# Mutating a minibinder against a Papilio odorant-binding protein

A tyrosine sits in a loop one residue from the end of the target, general odorant-binding protein 2-like from Papilio. The starting design, a 70-residue helical minibinder, met this ring and nearby surfaces mainly through its first and third helices.

Target: MDMGLLHWCLSCALAGLALTAAPAAATAEIMSHVTAHFGQTLEECREESGLTMDMMEAFAHYWSEDFGKATVQREFGCALICMSHKFSLLQDDVRLHHLNMDDYIRSFPNGELLSTKMVSMIHECERQYDSVEDDCDRIVDVSLCFRSAAQREGIAPNLAMVEAALEQYT

Starting binder: EEEKKAIKKVKKKLKKFIRILEEGKSNTPEFEKDMDELFSFLRSSKELSSSNKFLFLFYLNILEFFYKKQ

Computed backbone of the complex, before any changes:
């Protein structure tokens, strides 16, 4: 086997791995910044939404393996609507405002790497649950759908995400 | 003020836990006890706002997930 060919094959494999790993790592970092910033509006929205301290504690488990429909309440969806309104992320019909969401994600360092993908993933989840009439219940379903999609895409939170979020916490 | 001091304390503890998990040194009774103590502090804290309690509990639950995977 020619040494030059082996070197070329190894270089291509490393380049391919780097491209795959880089989008995933950058995405997790962006998710940490978005989560930290978005979550800071929770205090303003919790009482208005009827969200109790017990419900807030359940929500803190959002990314855990056993989090799902049985562990969340309608008030969680109502809180997400209130929080999303703080950044104008929803249209009048309580569906994602695509341009505003894109702008919001892009406002974070390297956010352009994730913005189109996140907007697309949320939109697909909205299509799936479009028949759910209650806005709060629908947002719960959309959020859980997005969580599952993010886990499948490898952009769910990791230790590096938490470390990055802590460094930006004031 | 009391909240800023509590925030610095929690951030320091969380960073320490991350380091321990990254180094693979979390398999000790002391680590599990230290994590349980932070959970208890966060749940009962009067110094932290509800938003800060939520965010720190959120981060601590992610760390617990990785602890259980080790």

Nothing was measured in the lab: the structures were predicted, and each effect was judged from those predictions. Every mutant was compared with the parent, the best design up to that point.

## 1. N61H

Binder N61, in helix 3, hydrogen-bonded to the target's H61. The mutant scored level with the parent and was set aside. Histidine lay against target E57, A60 and H61 without the hydrogen bond, perhaps an even trade.

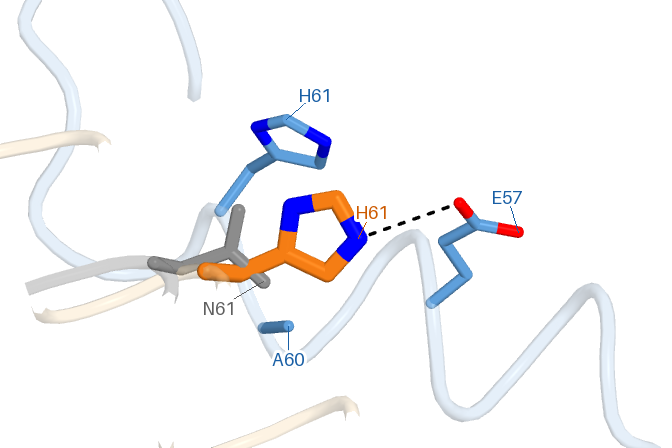
N61H beside target E57, A60 and H61, with the old side chain gray, the new one orange and target residues blue. Each close-up shows one of several predicted models, with close polar atoms joined by dashes; the text counts only contacts that most of the models share.

## 2. F54R

Binder F54, in helix 3, nestled among target L42, M56, F59 and A60. Arginine was predicted to bind worse, and the mutant could not be placed reliably. This nonpolar patch probably offered a charge little in return for shedding water.

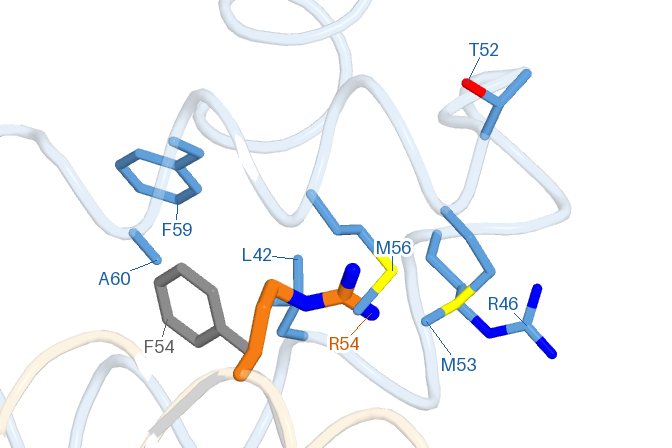
F54R laid onto the parent's pose, near target L42, M56, F59 and A60.

## 3. L21F

In helix 1, binder L21 touched target L159. Phenylalanine came out behind in the prediction, with the binding geometry left uncertain. The rigid ring may have been too bulky, though no contacts were available to show it.

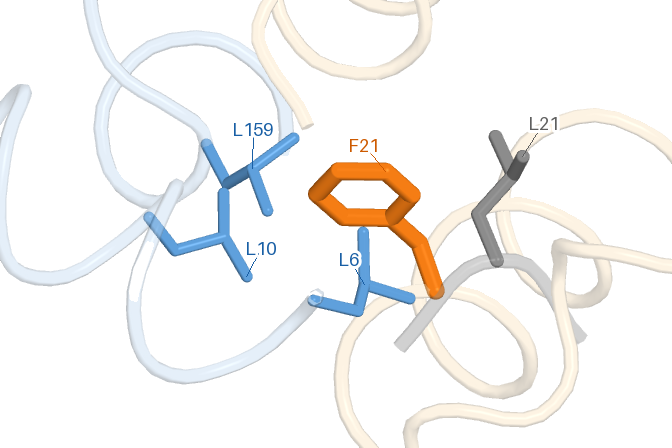
L21F with target L6, L10 and L159.

## 4. L55M

Binder L55, in helix 3, rested against target Y169. Methionine was predicted to be tolerated, but brought no gain and was not kept. It only grazed target T35 and Y169, suggesting some latitude for a flexible hydrophobic chain here.

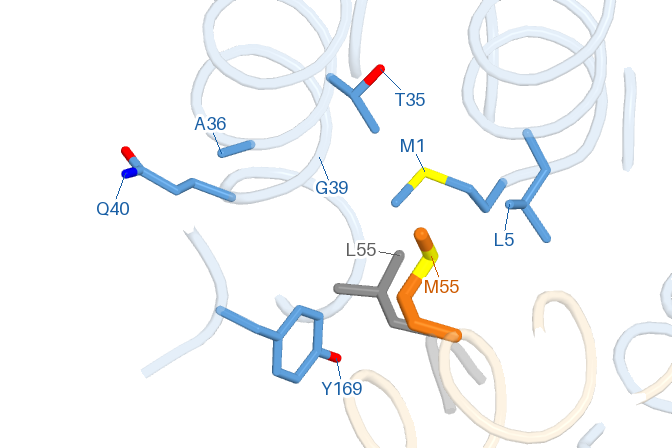
L55M with target T35, A36, G39, Q40 and Y169.

## 5. F58L

Midway along helix 3, binder F58 contacted target T35, A60 and W63. The mutant was predicted to bind far better and became the parent. Leucine touched only A60, but binder S50 and S51 gained hydrogen bonds to target E43 and the G39 backbone, and binder K53 reached target M53. The smaller side chain may have let the helix settle more closely.

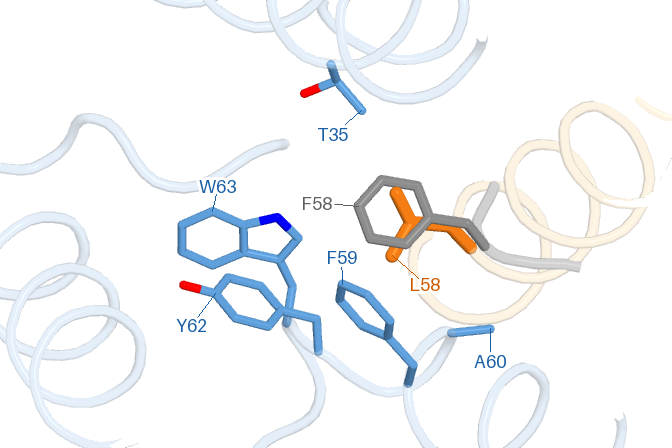
F58L among target T35, A60 and W63.

## 6. F56P

Binder F56, in helix 3, lay against target L166 and Y169. Proline scored far below the parent. It retained only the Y169 contact, and binder S50 lost its hydrogen bonds to target E43 and R46. Besides removing the ring, proline probably disturbed the helix, since it lacks a backbone NH.

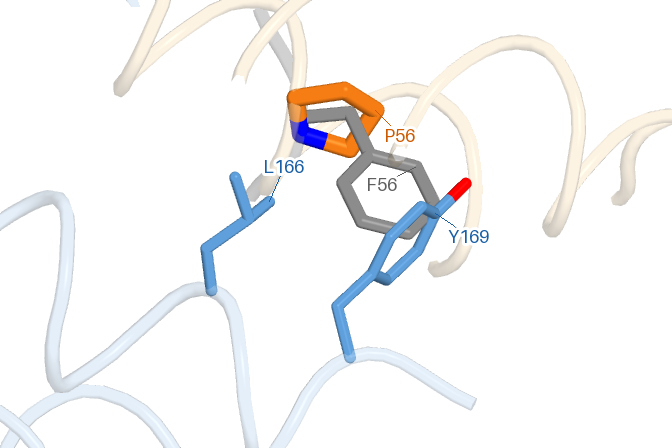
F56P beside target L166 and Y169.

## 7. F54K

This mutation put lysine in place of the binder ring that contacted target L42, M56, F59 and A60. It was predicted to be severely damaging, and no dependable complex emerged. As with arginine, a charged group apparently could not replace hydrophobic packing.

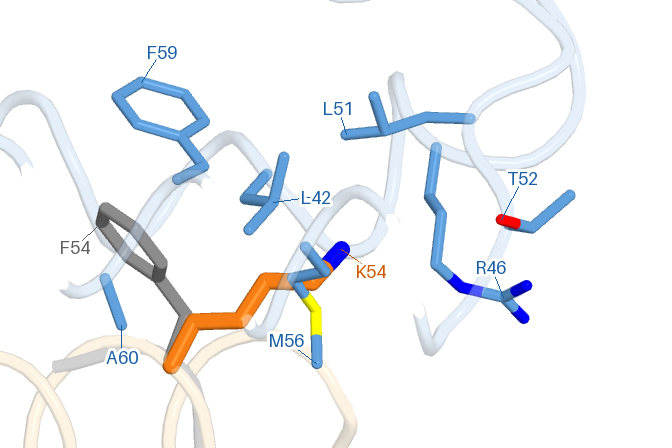
F54K laid onto the parent's pose, near target L42, M56, F59 and A60.

## 8. L57D

Binder L57, in helix 3, only brushed target E57 and A60. Aspartate came out far behind in the prediction, which gave no trustworthy placement. Such light contacts did not explain the loss; repulsion from E57 or aspartate's poor helix propensity might.

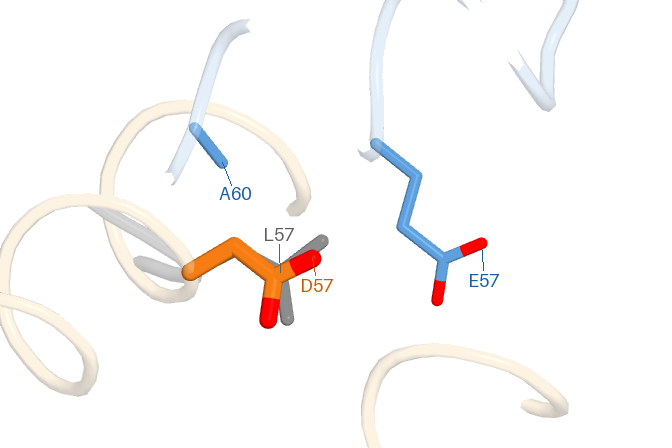
L57D near target E57 and A60.

## 9. S50T

At the start of helix 3, binder S50 hydrogen-bonded to target E43 and R46. Threonine was predicted to be advantageous and was carried forward with F58L. It rested against target E43 and M56, although serine's hydrogen bonds were absent from this model. The added methyl group plausibly suited a spot where charged and nonpolar surfaces met.

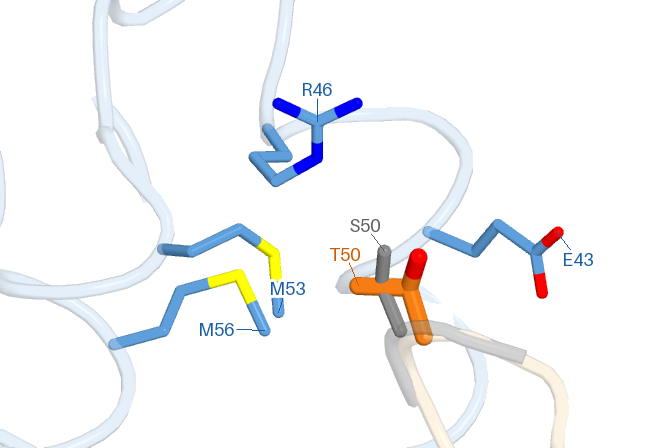
S50T with target E43, R46, M53 and M56.

## 10. K11V

Binder K11, in helix 1, lay along target L166 and hydrogen-bonded to the Y169 backbone. The valine mutant scored below the parent. It touched both residues but could not make the hydrogen bond, so lysine's reach and polar tip probably mattered.

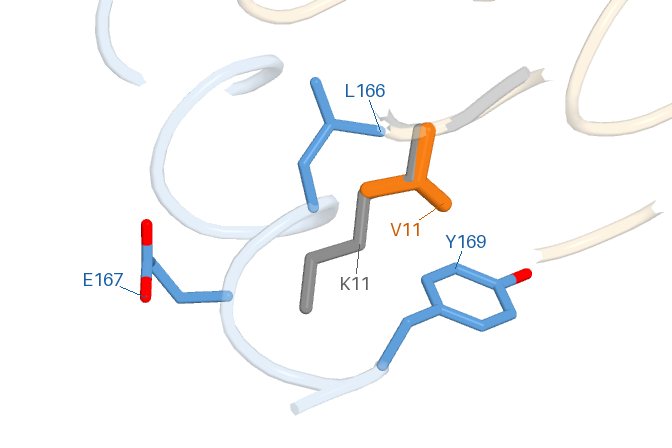
K11V beside target L166, E167 and Y169.

## 11. F65I

Late in helix 3, binder F65 leaned on target E65. With isoleucine the design was predicted to bind better, and it became the parent. The new side chain met target W63 and S64 instead, likely a better partnership for a hydrophobic residue than an acidic neighbor.

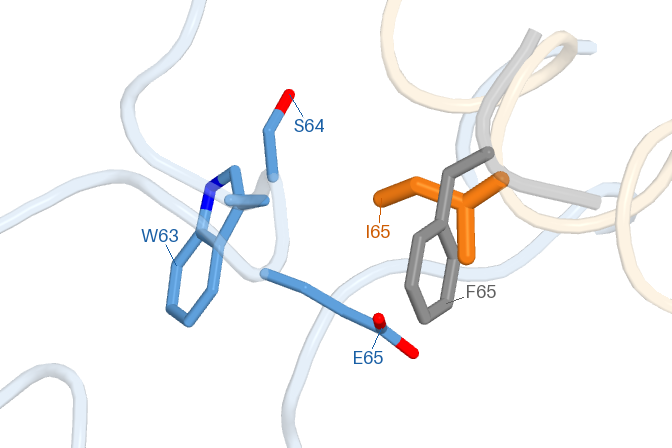
F65I with target W63, S64 and E65.

## 12. F56T

Threonine replaced the binder ring lying against target L166 and Y169. The prediction put this mutant far behind the parent. Threonine hydrogen-bonded to Y169 but gave up the packing, and binder N52 lost its own bond to that tyrosine. Together with proline, this suggested a need for a large hydrophobic surface.

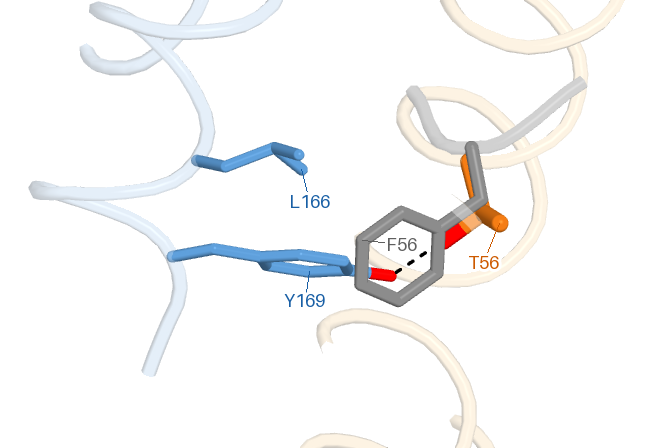
F56T beside target L166 and Y169.

## 13. S51K

Binder S51, early in helix 3, hydrogen-bonded to the target backbone at G39, Q40, L42 and E43. Lysine was predicted to bind worse. It merely touched G39 and Q40, and binder T50 and N52 also lost hydrogen bonds. A short hydroxyl probably fitted against this backbone in a way a long chain could not.

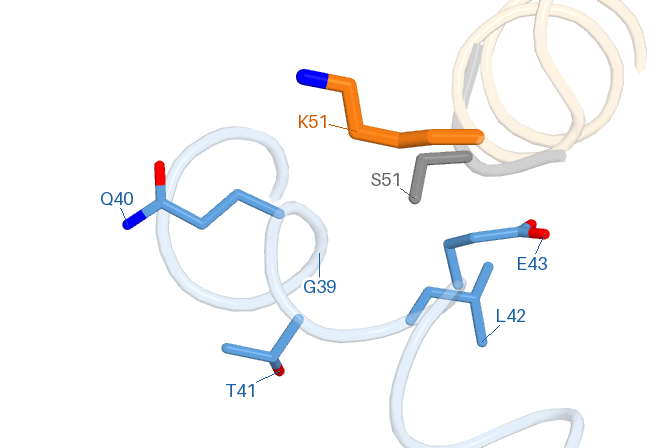
S51K along target G39 through E43.

## 14. I65Y

Binder I65 sat against target W63 and S64. Tyrosine scored below the parent. It left those residues and only skimmed target E65, the earlier phenylalanine's partner. Both aromatic rings seemed less able than isoleucine to fit beside W63.

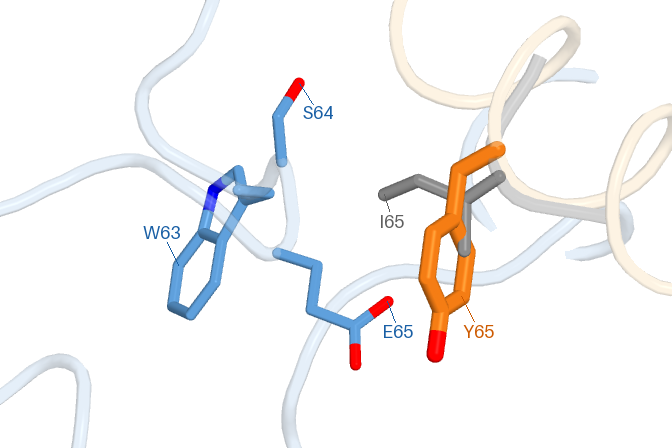
I65Y with target W63, S64 and E65.

## 15. I62K

In helix 3, binder I62 contacted target W63, P157 and V162. Lysine was predicted to be highly damaging, leaving the binder's position unresolved. Burying a charge among these nonpolar side chains was the likely cost.

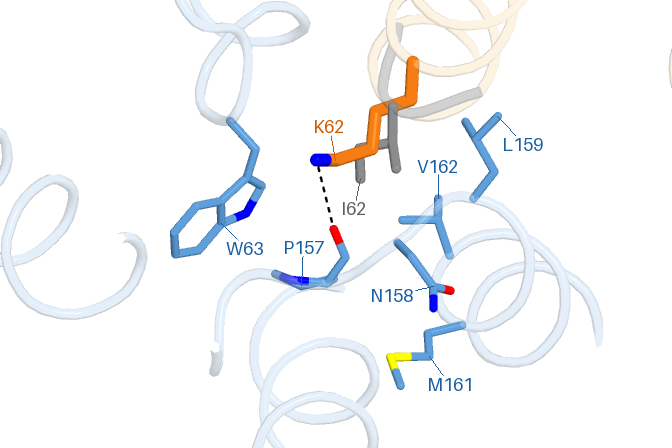
I62K near target W63, P157 and V162.

## 16. I18S

Binder I18, in helix 1, pressed against target V162 and E163. Serine came out far behind in the prediction. It made only a glancing contact with target L159, and binder I7 lost touch with target Y169. The small polar side chain probably left a gap that loosened the helix's fit.

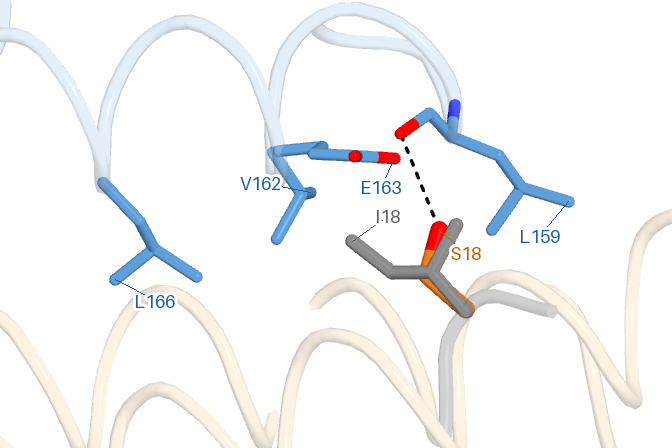
I18S with target L159, V162, E163 and L166.

## The resulting design and the target's preferences

The best design carried S50T/F58L/F65I. It was predicted to bind far better than the start, with a confidently modelled interface.

Final binder: EEEKKAIKKVKKKLKKFIRILEEGKSNTPEFEKDMDELFSFLRSSKELSTSNKFLFLLYLNILEIFYKKQ

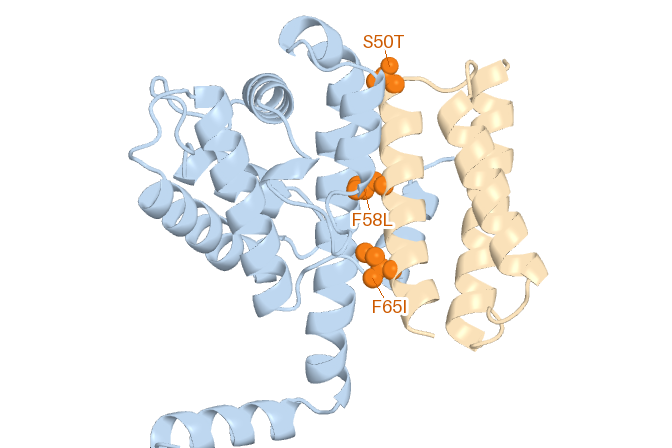
The final complex, target pale blue and binder pale orange, with the side chains that differ from the start as orange spheres.

The predictions favored a hydrophobic interface built around binder helix 3: F54 against target L42, M56, F59 and A60, F56 against target L166 and Y169, and I62 against target W63, P157 and V162. Binder I18 supported it from helix 1. More bulk did not always help, since leucine was preferred to phenylalanine at binder positions 21 and 58, and isoleucine to either aromatic tried at 65.

Among polar residues, the models favored binder T50 beside target E43, to which it hydrogen-bonded in the final structure, S51 against the target backbone around G39 to E43, and K11 reaching the target's Y169 backbone. Binder positions 55 and 61 each tolerated the one substitution tried. The predictions argued against positive charge at binder 54 or 62, aspartate at 57, a long side chain at 51, and small replacements at 11, 18 or 56.